User: The target is a VanZ-like domain-containing protein.

Target sequence: MVPVGTGTLYQWWLVQDVVRYDNLQHAVGFGVVGRATWEALGRRLAPPPGARAAVAWWVVVLGAGAFGALNEVVEWVLTLTLETTRVGGYDNTARDLLANLVGGVLVGGASAWEVRRGERVAGRPPGAAG

Starting minibinder: NMVKFLKNLLQLLQQQYIRVKPLKEIAKEAASSSSSSPESAFLEELADILEDIAEALQREMEATEALLEAEEEAEEAEQ

Structure prediction before any mutation:
């Protein structure tokens, strides 16, 4: 009763390993790029303390998305200039963009948590730490 | 596969770093050639933001390199 054929399951397993590995690299990498965007913009935006965590989250998400999109555009331009057939095509680009945004959401969440933790510490009496 | 993952991650970060640096220089050159004060000020701020992003990417690349070295030592110790 297994509805998957042996060849179909084997192919799906191999494709999932390759795709999952590449998607993980995109998520972590562009999440880090999104974090770098927040580090650069946080002081300039100067959001009020009550909004700072939410702004951090959005800046990381949007930074990851913007750099991810730039990355895919650069790859597309290279396929035009090098006369290579596209590797992965539209589906690969869409999965990469999704992975980039997922990474941004996760790293953005971590960045927002760090901001909220810093605000709790800053609310303590100054002399308590000594 | 951790070593390969970290090497590919480092390459991805380096690619973004390499792209940010020329964009910053373009913004700086455009600022210096603009006679409009609001446009020049915007372009200088953009260049400063791009430089700060490049510096943050460099810090993340250095952290990734440290993790890669530690992982390579761990793999050698298991052999």
């Amino acid at each position: 009763m297994v509805p998957v054929g042996t060849g179909t399951l084997y192919q799906w397993w191999l494709v999932q390993d390759v795709v999952r590995y590449d998607n993980l690299q995109h998520a972590v990498g562009f999440g880090v790029v999104g974090r770098a965007t927040w580090e650069a913009l946080g002081r300039r935006l100067a959001p009020p303390p009550g909004a700072r965590a939410a702004v951090a989250w959005w800046v990381v998400v949007l930074g990851a998305g913007a750099f991810g999109a730039l990355n895919e555009v650069v790859e597309w331009v290279l396929t035009l200039t090098l006369e290579t057939t596209r590797v992965g095509g539209y589906d690969n680009t869409a999965r990469d963009l999704l992975a980039n945004l997922v990474g941004g959401v996760l790293v953005g969440g971590a960045s927002a948590w760090e901001v909220r933790r810093g605000e709790r510490v800053a609310g303590r009496p100054p002399g308590a730490a000594g | 596969n951790m070593v390969k993952f970290l090497k590919n991650l480092l390459q991805l970060l380096q690619q973004q770093y390499i792209r940010v640096k020329p964009l910053k220089e373009i913004a700086k050159e455009a600022a210096s050639s603009s006679s409009s004060s609001p446009e020049s000020a915007f372009l200088e701020e953009l260049a400063d933001i791009l430089e700060d992003i490049a510096e943050a990417l460099q810090r993340e690349m250095e952290a990734t390199e440290a993790l890669l070295e530690a992982e390579e030592e761990a793999e050698e110790a298991e052999q």

Advisor: All structures and binding outcomes here are computed predictions, not measurements.

User: Does the first step, Q16E with I53V, make a better binder than the starting design?

Advisor: No, a poorer one is predicted. In binder helix 1, Q16 lies against target F30 and V33 and hydrogen-bonds to N71. In helix 2, I53 meets target T37, A40 and F67. The variant has no reliable placement, perhaps because it adds charge beside nonpolar residues while trimming the packing. The starting design remains the current lead.

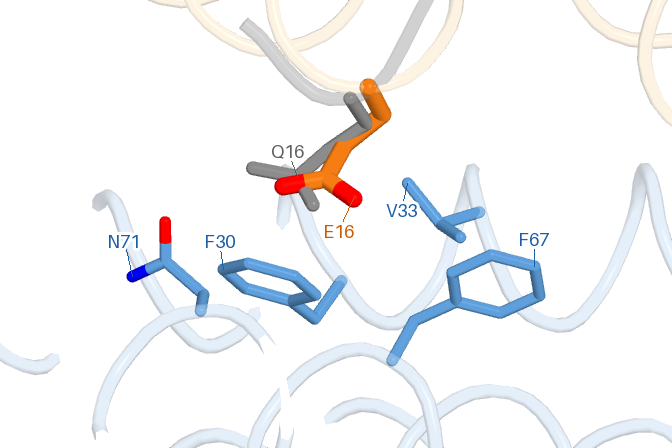
Q16E, with the old side chain gray, the new one orange, and target F30, V33, F67 and N71 blue. Here and below, any dashes link polar atoms that lie close in one sampled model; the text follows the consensus of the predictions, so the two can differ.

User: Should L9F, E45R and A56Q count as a gain of binding?

Advisor: No, a large loss is predicted. Originally, binder L9 touches target V28, A56 sits against target A36 and E39, and E45 forms a salt bridge with target R44. No clear pose emerges afterward. Facing arginine with arginine could cause repulsion, and the two other mutations add bulk.

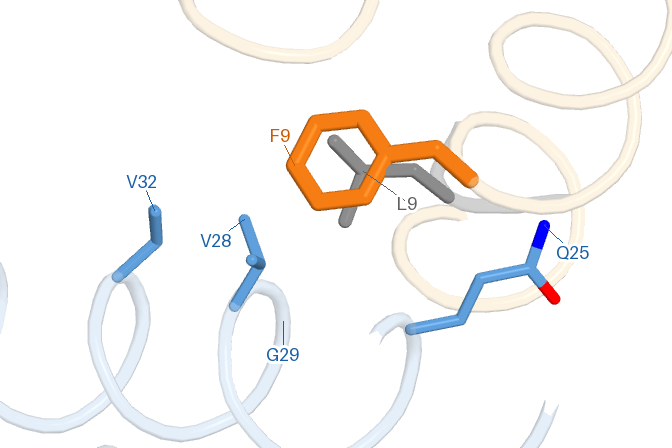
L9F with target Q25, V28, G29 and V32.

User: Do N8W, Q15W and Q16L weaken or strengthen the association?

Advisor: They weaken it greatly in the prediction, leaving the pose uncertain. Along binder helix 1, N8 originally rests on target Q25, and Q15 grazes target N71. Two tryptophans may be hard to accommodate, and leucine cannot reproduce Q16's hydrogen bond.

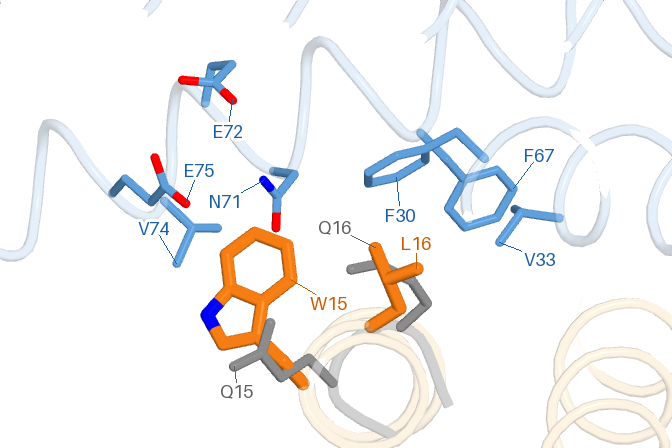
Q16L and Q15W, overlaid on the earlier pose, with target F30, V33, F67, N71, E72, V74 and E75.

User: True or false: L9M, D52N and L57Q change binding very little.

Advisor: False; predicted binding deteriorates sharply. Binder D52 loses the charge that pairs with target R44, while L57, which covers target V33 and A36, turns polar. Either could hurt, as could changing L9 beside target V28, but there is no dependable pose to inspect.

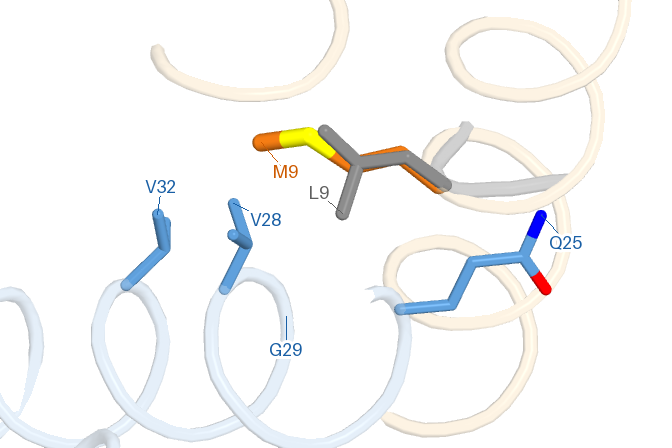
L9M, overlaid on the earlier pose, with target Q25, V28, G29 and V32.

User: Any binding penalty from F5L, L12F and I49V?

Advisor: Yes, a heavy predicted penalty. In the current lead, F5 nestles among target Y21, L24, Q25 and V28, L12 covers target G29 and F30, and I49 meets target L41 and R44. The variant's placement is unresolved. Glycine lets helices approach closely, so a ring over G29 might crowd the fit, though this step cannot single it out.

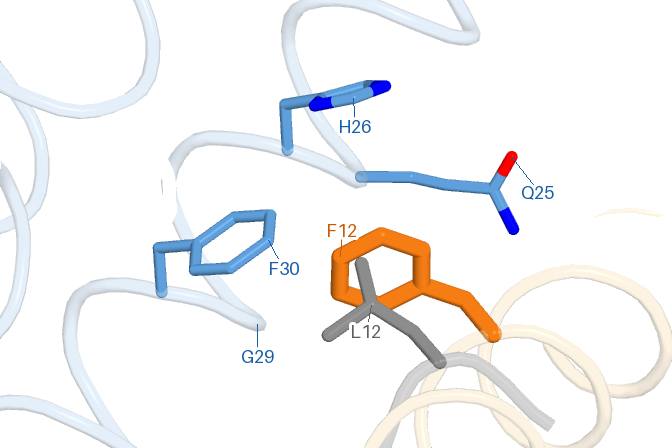
L12F with target Q25, H26, G29 and F30.

User: What happens when the binder carries N1F, Q16N and I49L?

Advisor: Binding is expected to fall steeply, with no trustworthy pose. Binder N1, in a loop, only brushes target Y21 to begin with. The shorter amide at 16 may fail to reach target N71, and leucine at 49 presents a different shape to target L41 and R44.

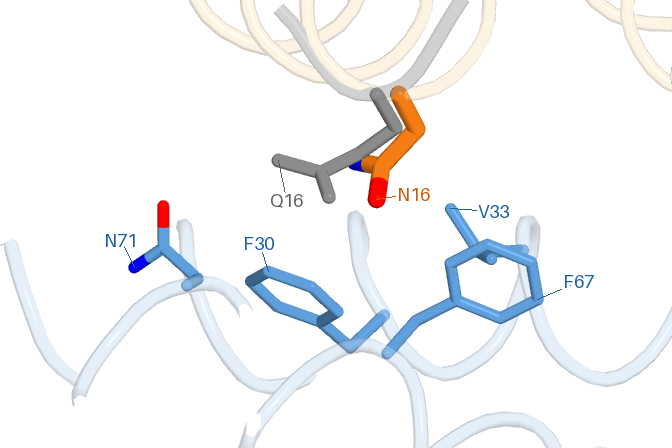
Q16N with target F30, V33, F67 and N71.

User: Is the F5M, L12F and E45K version a better binder than the current lead?

Advisor: No, it is predicted to be far poorer, and its position is unclear. It removes the ring beside target Y21, again adds one over target G29, and puts another positive charge opposite target R44. The latter two echo earlier losses, without isolating a cause.

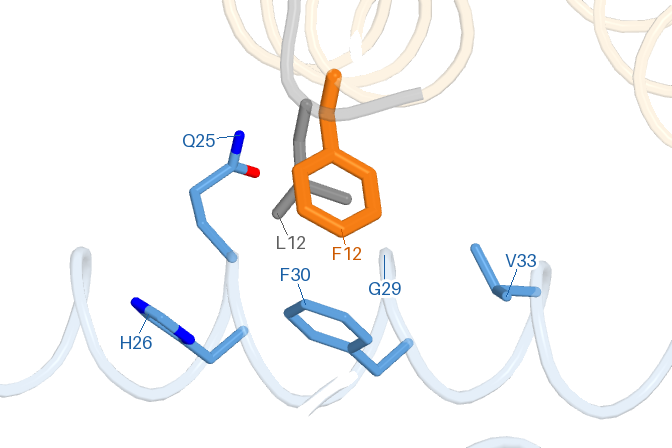
L12F with target Q25, H26, G29, F30 and V33.

User: Is E45H with D52I a gain-of-binding variant?

Advisor: No, modelled binding drops greatly. Both original acids on binder helix 2 form salt bridges with target R44. Removing them together plausibly leaves that arginine without a partner, although the variant cannot be placed with confidence.

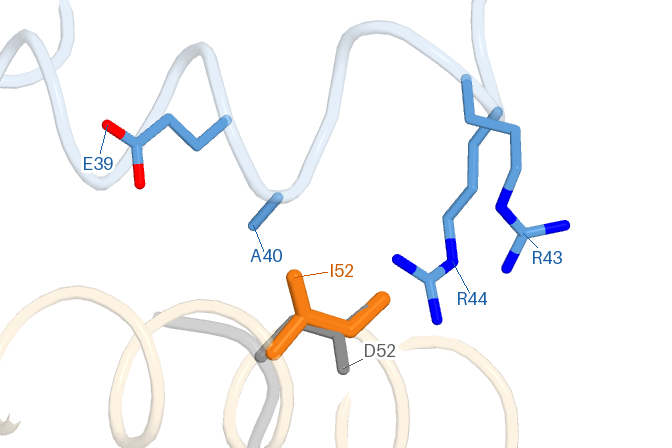
D52I, overlaid on the earlier pose, with target E39, A40, R43 and R44.

User: Does combining L9N, I49Y and L57M weaken or strengthen the association?

Advisor: It weakens the predicted association. Binder Y49 keeps the contacts with target L41 and R44, but polar N9 only skims the area around target V28, and M57 leaves target V33 and A36 for F67. Looser nonpolar packing may be the cost.

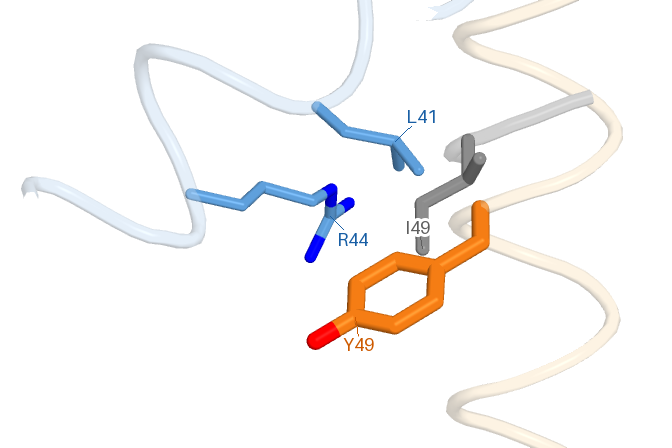
I49Y with target L41 and R44.

User: True or false: K4Q with E60Y changes binding very little.

Advisor: False; predicted binding improves greatly. Binder E60 touches target V32 but sits near target E39, another negative charge. Y60 removes that repulsion, packs against V32, R35 and E39, and hydrogen-bonds to E39. Binder L13 also gains contact with target G29, while Q4 gives up lysine's packing on target Y21. The contacts point to E60Y, though neither mutation is tested alone. Both carry forward in the current lead.

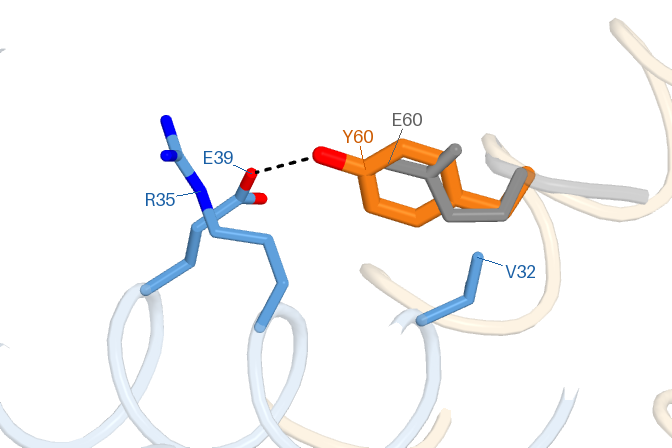
E60Y with target V32, R35 and E39.

User: Is there a penalty for adding R19I and I49A?

Advisor: Yes, a penalty is predicted, so neither is kept. Binder I19 touches target L70 and V74 but lacks arginine's hydrogen bond to N71. The small A49 retains target R44 and loses L41. Elsewhere, binder I53 gains target A40, while binder L13 and Y60 lose target G29 and R35, respectively. The losses seem to outweigh the new packing.

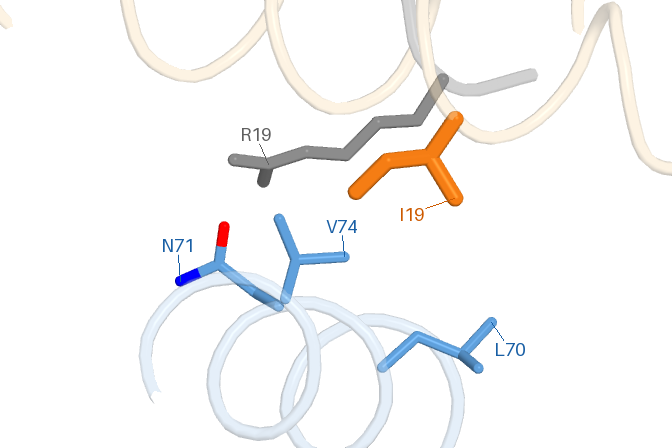
R19I with target L70, N71 and V74.

User: How does binding respond to P22T, E45Y and A56S?

Advisor: It is predicted to improve. Binder S56 keeps alanine's contact with target A36 and adds a hydrogen bond to E39, with little extra bulk. Y45 trades the salt bridge with target R44 for packing against it, and binder I53 gains target A36. Position 22 makes no lasting contact either way, though removing proline might steady helix 1. The credit cannot be divided, and all three mutations join the current lead.

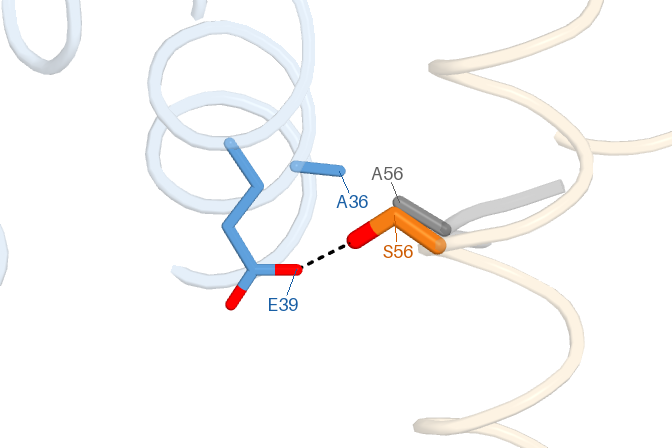
A56S with target A36 and E39.

User: Does L9Y with S56D make a better binder?

Advisor: No, a much poorer one is predicted. Binder D56 reaches the backbone of target A40, but replaces the hydrogen bond to target E39 with likely repulsion. Y9 extends from target V28 to V32. The pose shifts: binder Q16 and L23 gain contacts, while F5 loses target L24, Q25 and V28. Charge, bulk or both could be responsible.

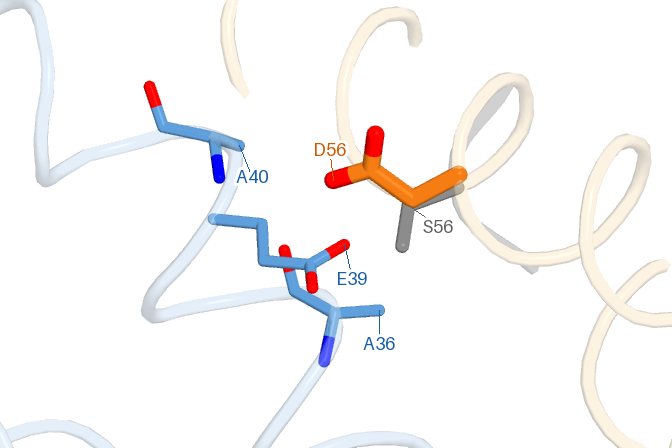
S56D with target A36, E39 and A40.

User: Should F5M with R19Y be considered a gain?

Advisor: No, the predicted effect is neutral, and the current lead stays. Binder M5 keeps only packing against target Y21. Y19 retains target V74 but loses L70 and the hydrogen bond to N71. The contacts do not explain why these losses cost so little.

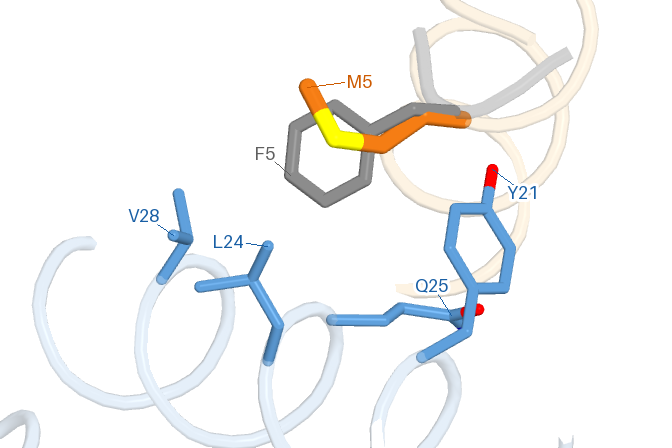
F5M with target Y21, L24, Q25 and V28.

User: Do F5Y, L23M and L57V loosen or tighten the association?

Advisor: Neither, in the prediction, so they are not carried forward. Binder M23 settles against target F67 and L70, which leucine only grazes. Meanwhile, Y5 loses target Y21 and V28, and the shorter V57 loses target V33 and scarcely reaches A36. Gains and losses may cancel.

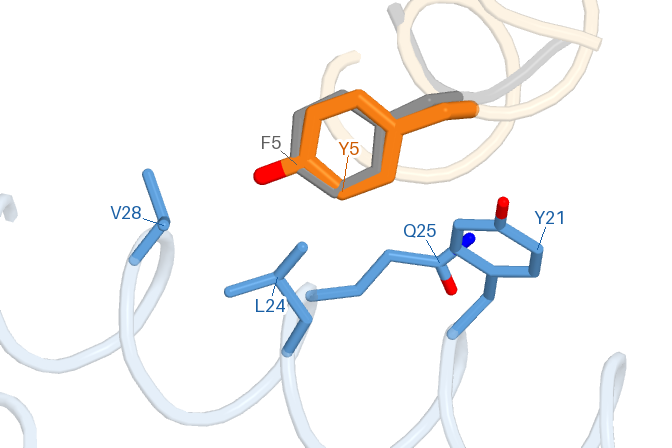
F5Y with target Y21, L24, Q25 and V28.

User: True or false: L9V with Y60F makes little difference.

Advisor: True, as modelled, and the current lead stands. Binder V9 keeps target V28 and adds Q25. F60 still packs against target V32, R35 and E39 without tyrosine's hydrogen bond, suggesting that an uncharged ring matters more here than the hydroxyl.

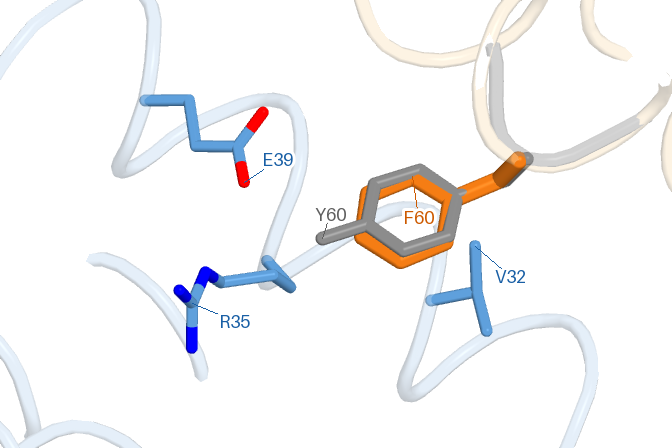
Y60F with target V32, R35 and E39.

User: Do R19A and D52S carry a binding penalty?

Advisor: None is predicted, and no bonus either, so the current lead is unchanged. Binder A19 loses steady contact with the target. S52 stays against target A40 and replaces the salt bridges to R43 and R44 with hydrogen bonds, so a small polar group may suffice beside those arginines.

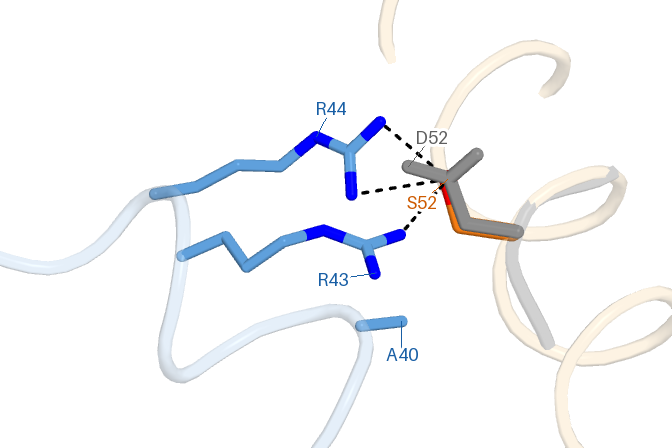
D52S with target A40, R43 and R44.

User: What happens to binding with F5L and L57M?

Advisor: It is expected to stay level, and neither mutation is kept. Binder L5 makes no consistent contact, while M57 holds target V33 but loses A36. Despite its broad contacts, the F5 ring appears dispensable in the current lead.

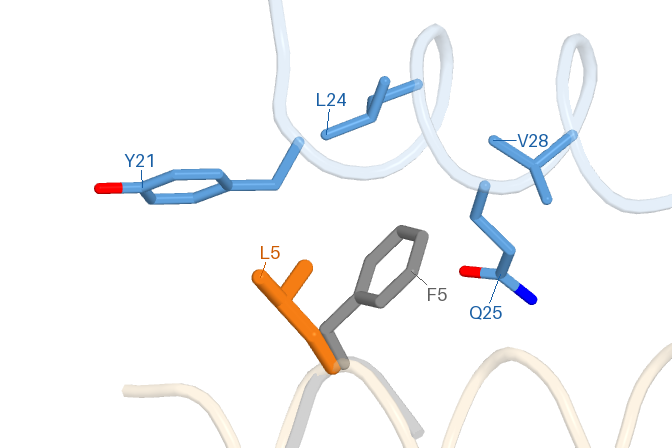
F5L with target Y21, L24, Q25 and V28.

User: Is the F5Y, D52S and I53L version a better binder than the current lead?

Advisor: No, they are predicted to be on par. Binder L53 matches isoleucine's contacts with target A36, T37 and F67, and Y5 keeps only target L24 and Q25. S52 hydrogen-bonds to target R44, which gains a salt bridge from binder D48, possibly compensating for the missing acid.

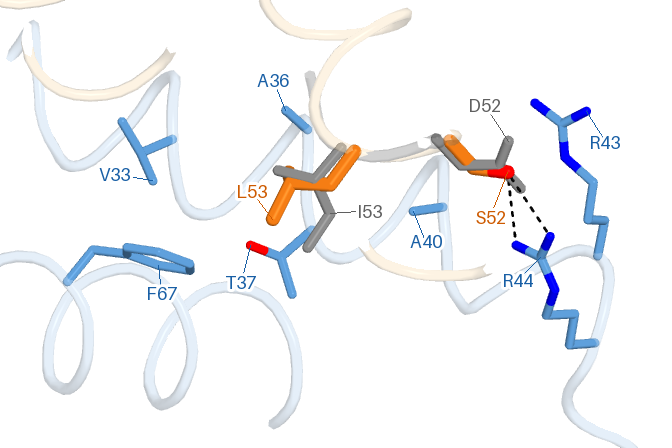
I53L and D52S with target V33, A36, T37, A40, R43, R44 and F67.

User: Which design is best overall?

Advisor: The one carrying K4Q, P22T, E45Y, A56S and E60Y. It is predicted to bind far better than the start, with a confidently modelled interface.

Its sequence: NMVQFLKNLLQLLQQQYIRVKTLKEIAKEAASSSSSSPESAFLEYLADILEDIAESLQRYMEATEALLEAEEEAEEAEQ

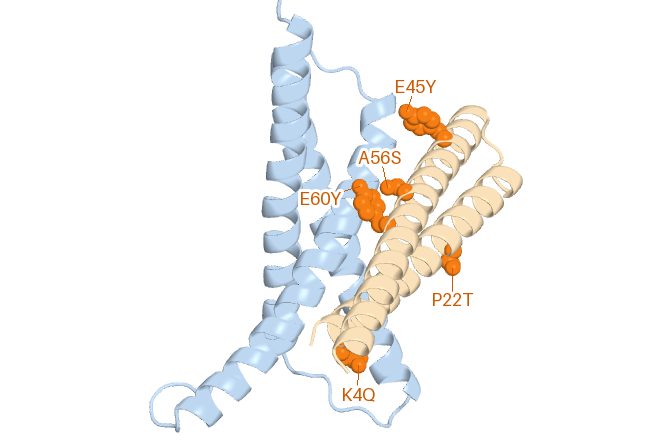
The whole final complex, with the target pale blue, the binder pale orange, and side chains that differ from the start as orange spheres.

User: What does this target want from a binder?

Advisor: The predictions favor two helices with a nonpolar center and polar partners around it. Binder L9, L12, L13, V20, I49, I53 and L57 cover the target's nonpolar face from V28 to L41, plus F67. Aliphatic side chains suit this surface, with valine tolerated at 9 and leucine at 53.

Near target E39, the favored arrangement is an uncharged aromatic at binder 60, a small hydrogen-bond donor at 56 and the salt bridge from binder R59. Acids at 56 or 60 are best avoided. Near target R43 and R44, aspartate or serine suits binder 52 and tyrosine suits 45, whereas positive charge at 45 appears only in poorer designs.

Binder Q16, which hydrogen-bonds to target N71, seems worth preserving along with L12 and I49. Every variant changing them fares worse, as do those with a ring at 9, although always alongside other mutations. Binder positions 5 and 19 look more forgiving in the improved design.